Nanobody substitutions against a ThiS family protein

The target was a ThiS family protein from Hydrocarboniphaga: MESMNTITIRFWGITARLAGAEQRVLQLSAGARVADAVEHLRLDATLSGELPRCAYAVGDDMVGLDHPLADGDELSVLPPVSGG

The starting binder was a nanobody: EVQLVESGGGLVQPGGSLRLSCAASGFTLDDYLMAWFRQAPGKEREGVSGILSFPQVKYYADSVKGRFTISSDNAKNTVYLQMNSLRPEDTAVYYCARLDFTGVERLFSASDAYWGKGTLVTVSS

Modelled complex:
Amino acid sequence: MESMNTITIRFWGITARLAGAEQRVLQLSAGARVADAVEHLRLDATLSGELPRCAYAVGDDMVGLDHPLADGDELSVLPPVSGG
Amino acid sequence: EVQLVESGGGLVQPGGSLRLSCAASGFTLDDYLMAWFRQAPGKEREGVSGILSFPQVKYYADSVKGRFTISSDNAKNTVYLQMNSLRPEDTAVYYCARLDFTGVERLFSASDAYWGKGTLVTVSS
């Protein structure tokens, strides 16, 4: 039986519009990192172009792509402030 | 125009506390990553802490985690850095900045950042 962690993805700013939702739930294998969650999100063509410009947070901590994800974590997708 | 005015620096003994303030004008904090940097004599400027207001997320450098707390009062358009358990190695000029970050690929680039003039913190017995 594969051990899976449940991760809630929260979308902010333009990424909420591109995702068509304020959040999604992902199931990821134990040992997954932020990069793995981002790779899953890349499958959505509407998001894929914006994701390289985003920062990421787990809970209230801004993190890098190598940050490990644990069951129940909330991962926020933080786009840059858009001009004009 | 964008302006950032730091205050609260001074001389303090090791183990002491100071609270830095950064009053912002020309923009609202709500939309921007705000950060504190510091530069000690002979060293490169380094990131200390950052805050994004919505969602509220925070960043701390490992060297200050557990001792420093960043916060904001968005009604006053002001960012704070509470510095506790100060050590001589915390001695530096502290700068407030508004960062224009574009993801994890930007390695502390400040090319589009707006900077305050800095406030000196000296930790010495």
């Amino acid at each position: 039986m594969e051990s899976m962690n449940t991760i809630t993805i929260r979308f902010w700013g333009i990424t909420a519009r591109l995702a068509g939702a304020e959040q999604r739930v992902l199931q990821l294998s134990a040992g997954a990192r932020v990069a793995d969650a981002v790779e899953h999100l890349r499958l959505d063509a509407t998001l894929s172009g914006e994701l390289p410009r985003c920062a990421y947070a787990v809970g209230d901590d801004m993190v890098g792509l190598d940050h490990p994800l644990a069951d129940g974590d909330e991962l926020s997708v933080l786009p840059p402030v858009s001009g004009g | 125009e964008v302006q950032l005015v730091e205050s609260g620096g001074g001389l303090v003994q090791p183990g002491g506390s100071l609270r830095l303030s950064c009053a912002a004008s020309g923009f609202t904090l709500d939309d921007y990553l705000m950060a504190w940097f510091r530069q000690a004599p002979g060293k490169e400027r380094e990131g200390v802490s950052g805050i994004l207001s919505f969602p509220q997320v925070k960043y701390y450098a490992d060297s200050v985690k557990g001792r420093f707390t960043i916060s904001s009062d968005n009604a006053k358009n002001t960012v704070y850095l509470q510095m506790n358990s100060l050590r001589p190695e915390d001695t530096a000029v502290y700068y407030c900045a508004r960062l224009d970050f574009t993801g994890v690929e930007r390695l502390f680039s400040a090319s589009d950042a707006y900077w305050g003039k800095g406030t000196l913190v000296t930790v010495s017995s």

The site combined the target's hydrophobic Trp12, Met62, Leu65, Leu78 and Val81 with charged Arg53 and Asp60. The binder's CDR1 touched Met62 and Val81, CDR2 paired with the backbone of Asp60 and Met62, and CDR3 reached Arg53, Ala55 and Leu65. Numbering is sequential along each chain, not by an antibody scheme. Binding was never measured; all structures and effects here were computed.

1. Bearing serine in place of Val57, leucine in place of Lys58, phenylalanine in place of Tyr59 and isoleucine in place of Glu105, the binder was predicted to bind far less strongly. No reliable pose emerged. Val57 had rested against the target's Ala57, Asp60 and Met62, so small, polar serine may have given up useful packing.

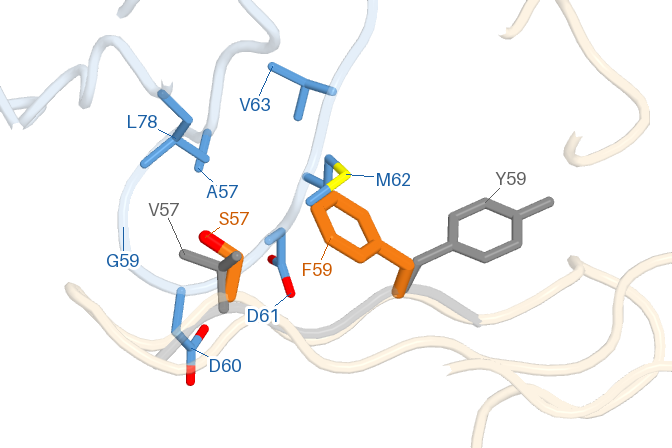
Serine at 57 and phenylalanine at 59, overlaid on the earlier pose near target Asp60 and Met62, with old side chains gray, new ones orange and target residues blue. In every panel, a dashed line is a polar contact in that particular model; some don't hold up in repeat predictions, and the text doesn't count them.

2. With valine in place of Tyr32, tyrosine in place of Phe54, tryptophan in place of Tyr59 and leucine in place of Phe101, the modelled interaction was weakened. The pose became uncertain. Tyr32 had covered the target's Val81, and Phe101 its Ala55; smaller side chains perhaps reached them less well.

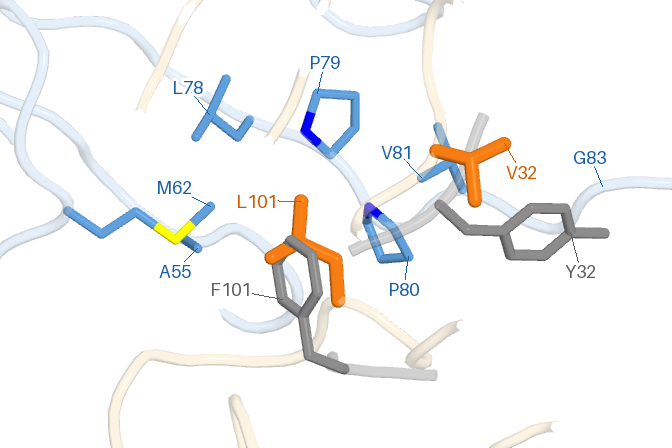
Leucine at 101 and valine at 32, with target Ala55 and Val81.

3. What valine in place of Thr102 produced was essentially unaltered predicted binding. Both similarly sized side chains only grazed the target's Pro52 and Arg53. The binder's Val104 gained a backbone hydrogen bond to target Cys54, without evident benefit.

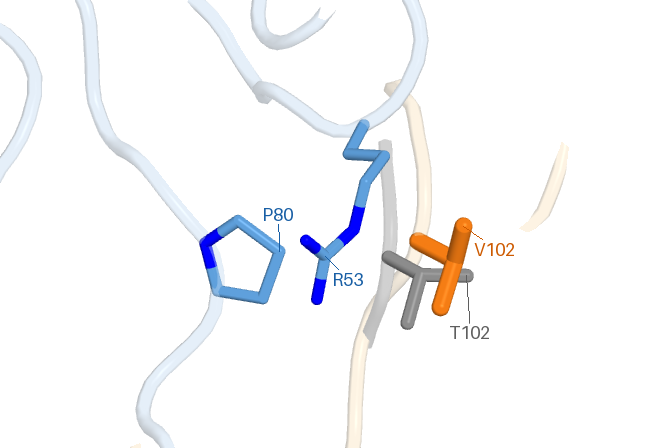
Valine at 102, with target Arg53 and Pro80.

4. Bearing histidine in place of Gln56, the binder was expected to bind about as strongly as before. Either residue merely brushed the target's Asp60, so the starting design remained the current lead.

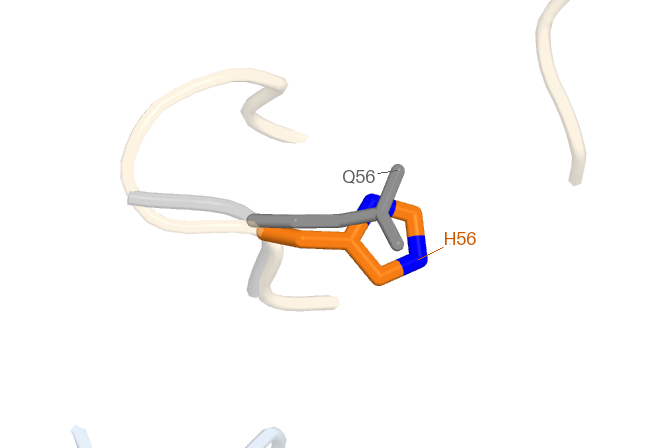
Histidine at 56, with no target residue close enough to draw.

5. In the mutant with leucine in place of Asp31, valine in place of both Leu33 and Pro55, and isoleucine in place of Phe101, the predicted interaction was weakened. It had no dependable pose. Leu33 had met the target's Met62, Pro55 its Trp12 and Leu78, and Phe101 its Ala55. Their replacements were hydrophobic too, so shape may have mattered.

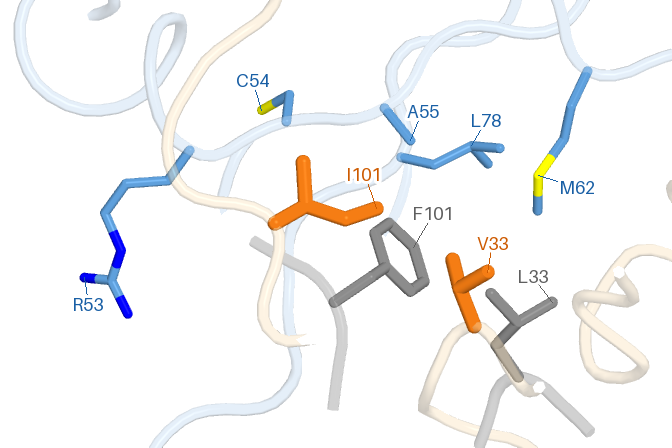
Isoleucine at 101 and valine at 33, with target Ala55 and Met62.

6. Phenylalanine in place of both Tyr32 and Tyr59 produced far weaker predicted binding. The binder could no longer be placed with confidence. Only hydroxyl groups had been removed, and the old contacts, Tyr32 against target Val81 and Tyr59 skimming target Met62, did not explain the loss.

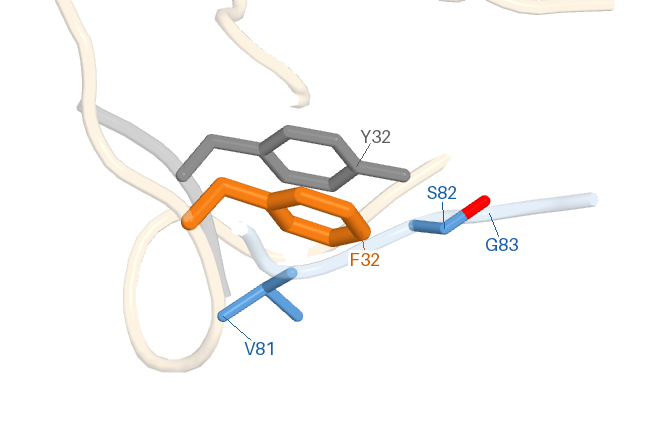
Phenylalanine at 32, with target Val81, Ser82 and Gly83.

7. Bearing valine in place of Pro55, arginine in place of Gln56, tyrosine in place of Lys58 and tyrosine in place of Phe101, the binder was predicted to bind more strongly. Tyr101 still met the target's Ala55, but also lay against Pro79 and Pro80 and hydrogen-bonded to the backbone of Leu78 and Pro79, presumably through its hydroxyl. Tyr58 kept the backbone pairing and added packing on target Asp60. Val55 and Arg56 made their predecessors' contacts, and Val104 gained the backbone bond to target Cys54. This mutant became the current lead.

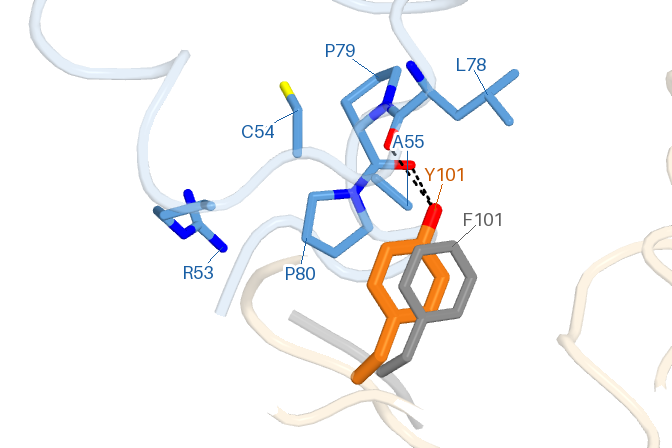
Tyrosine at 101, with target Ala55, Leu78, Pro79 and Pro80.

8. With isoleucine in place of Leu52 and valine in place of Tyr59, the computed interaction was greatly weakened. No convincing pose remained. In the current lead, Leu52 sat against the target's Met62 and Tyr59 grazed it. Both replacements branch near the backbone, which might have disturbed CDR2.

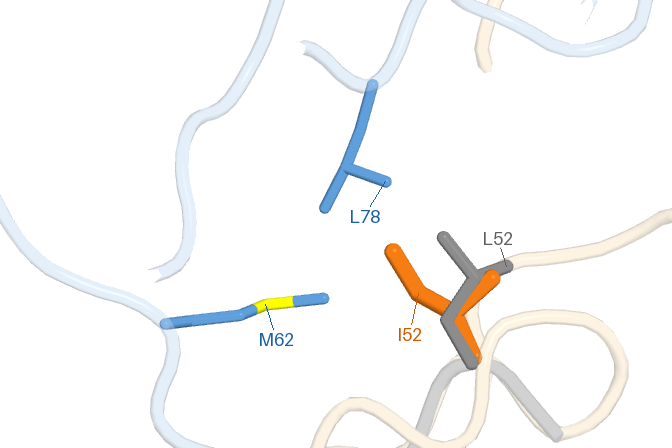
Isoleucine at 52, overlaid on the earlier pose, with target Met62 and Leu78.

9. What lysine in place of Tyr58 produced was far weaker predicted binding. This lone reversion left the pose uncertain and showed that the current lead depended on Tyr58. Lysine might seem the natural partner for the target's Asp60, but the ring's packing apparently counted for more than opposite charge.

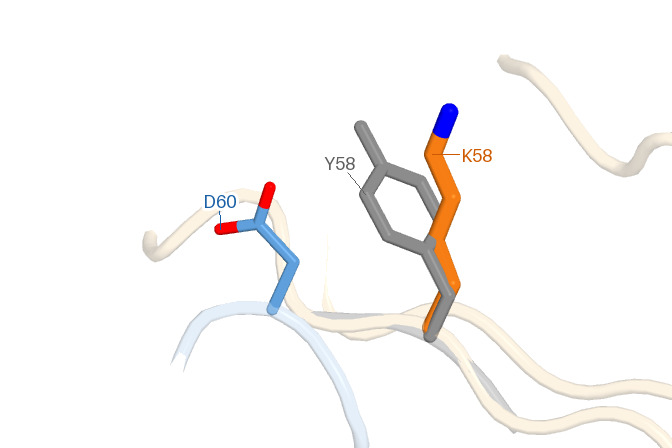
Lysine at 58, with target Asp60.

10. Bearing proline in place of both Val55 and Val104, the binder was predicted to bind far more strongly. The restored Pro55 met the target's Trp12 and Leu78, as valine had. Pro104, lacking an amide hydrogen, lost the backbone bond to target Cys54, but kept contact with Leu65 and added Tyr56. That packing and stiffer loops may have helped, though neither proline was tested alone. This became the current lead.

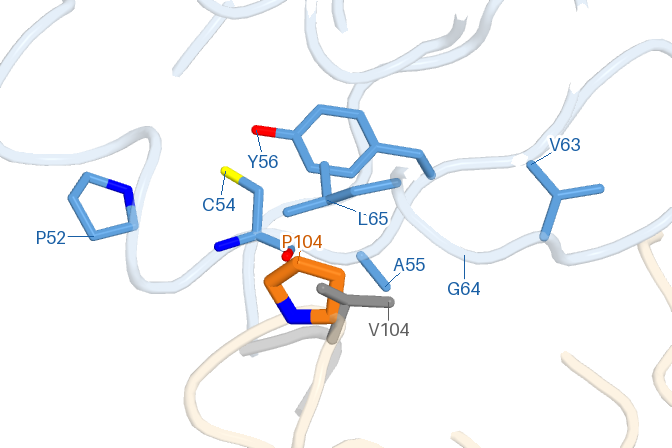
Proline at 104, with target Cys54, Tyr56 and Leu65.

11. In the mutant with glycine in place of Tyr101 and glutamate in place of Pro104, the modelled interaction was greatly weakened. Glycine surrendered all of the tyrosine's packing and hydrogen bonds. Glu104 touched the target's Gly64 and bonded to the Leu65 backbone, but lost proline's packing on Tyr56 and Leu65. The new polar contact seemed poor compensation.

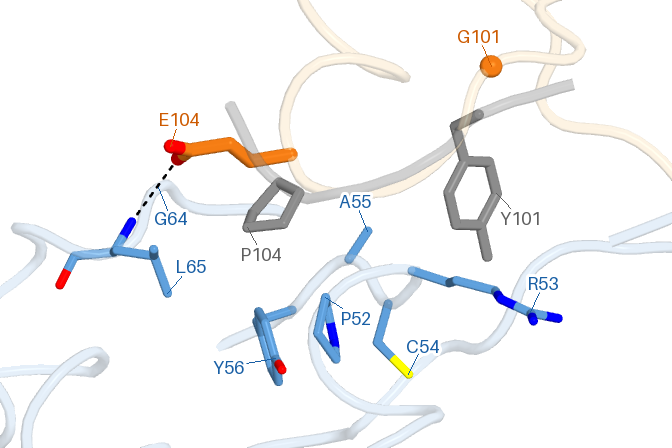
Glycine at 101 and glutamate at 104, with target Ala55, Tyr56 and Leu65.

12. Lysine in place of Tyr58, glutamate in place of Tyr101, valine in place of Thr102 and glutamine in place of Leu107 produced far weaker predicted binding. Lys58 kept only the backbone pairing, Glu101 made no lasting contact, and Gln107 lost leucine's hold on target Met62. The binder's Gly103 also lost its bond to target Arg53. New contacts, including Val102 against target Ala55, evidently fell short.

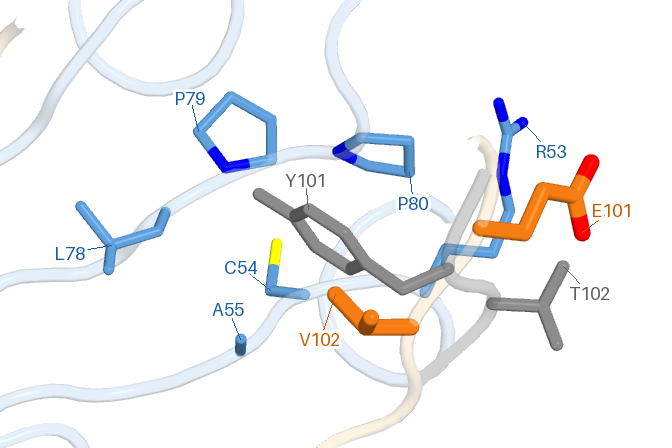
Glutamate at 101 and valine at 102, with target Arg53, Ala55 and Pro79.

13. Bearing isoleucine in place of Leu29, lysine in place of Tyr58, tryptophan in place of Tyr101 and serine in place of Thr102, the binder was expected to bind far less strongly. Trp101 spread onto the target's Met62 and Leu78, keeping the hydrogen bond to Leu78 but losing that to Pro79. Ile29 stayed off the interface and Ser102 at its edge. Lys58, again without packing on target Asp60, had been costly alone, so tryptophan could not be singled out.

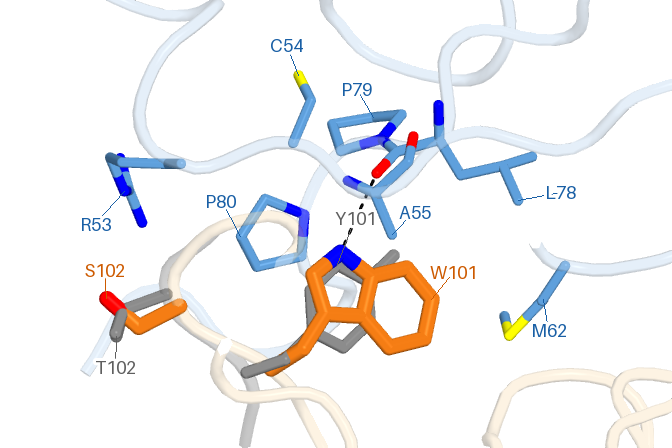
Tryptophan at 101 and serine at 102, with target Arg53, Met62, Leu78 and Pro79.

14. With lysine in place of Gly103, the predicted interaction was greatly weakened. Lysine lay against the target's Arg53 and bonded to the Pro52 backbone, but glycine's backbone bond to Arg53 vanished. So did Tyr101's hydrogen bonds and Pro104's contact with target Tyr56. A long, positive side chain beside arginine probably displaced the loop.

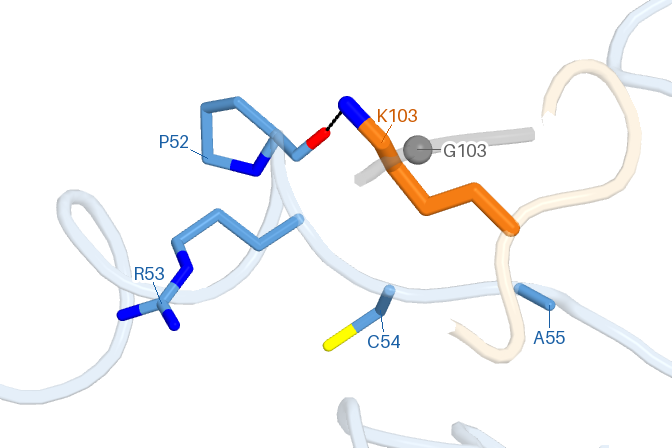
Lysine at 103, with target Pro52 and Arg53.

15. What aspartate in place of Thr102 produced was tighter predicted binding. Where threonine had only grazed the target's Arg53, aspartate formed a salt bridge with it, plausibly supplying what neutral valine could not. This mutant became the current lead.

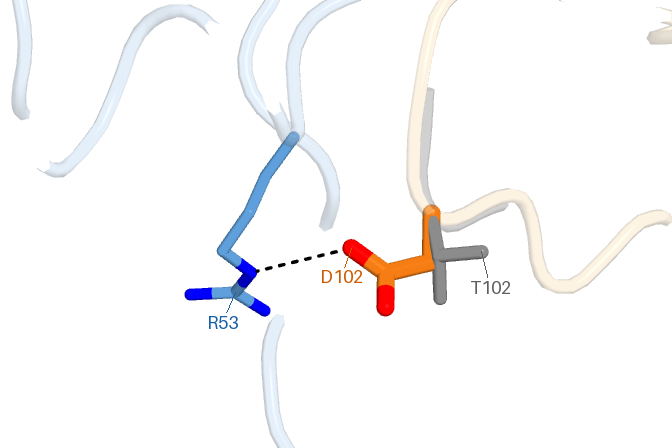
Aspartate at 102, with target Arg53.

16. Bearing arginine in place of Phe108, the binder was predicted to bind far less strongly. Phenylalanine's light touch on the target's Met62 disappeared, as did Asp31's contact with target Val81. These small losses hardly explained the drop; perhaps the ring had supported CDR3 itself.

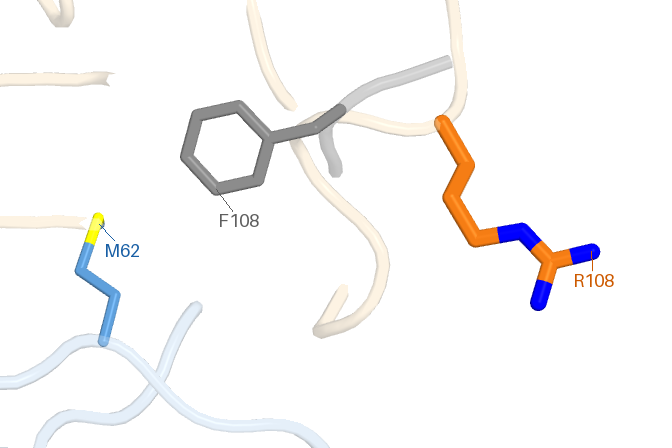
Arginine at 108, with target Met62.

The best design was mutant 15, carrying Arg56, Tyr58, Tyr101, Asp102 and Pro104. It had a confidently modelled interface and far stronger predicted binding than the start: EVQLVESGGGLVQPGGSLRLSCAASGFTLDDYLMAWFRQAPGKEREGVSGILSFPRVYYYADSVKGRFTISSDNAKNTVYLQMNSLRPEDTAVYYCARLDYDGPERLFSASDAYWGKGTLVTVSS

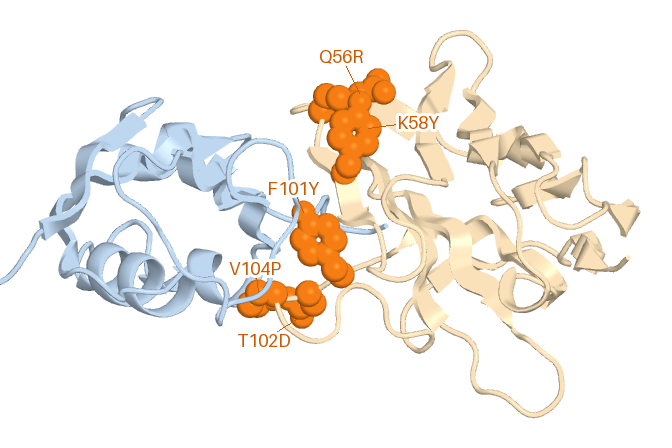
The final complex, with the target pale blue, the binder pale orange and side chains differing from the start as orange spheres.

For this target, the predictions favored a closely fitted CDR3: tyrosine at 101 to pack on the target's Ala55, Pro79 and Pro80 and bond to nearby backbone, aspartate at 102 facing its Arg53, glycine at 103, and proline at 104 against its Tyr56 and Leu65. In CDR2, they favored tyrosine at 58, pairing with the target's backbone while covering its Asp60. The binder's Tyr32, Leu33, Leu52, Pro55 and Val57 supplied the surrounding hydrophobic packing.

The predictions disfavored lysine at 58 or 103 and arginine at 108. Every mutant that removed the aromatic ring at 101 or replaced Tyr59 also fared worse, though always alongside other substitutions, so those positions deserve caution.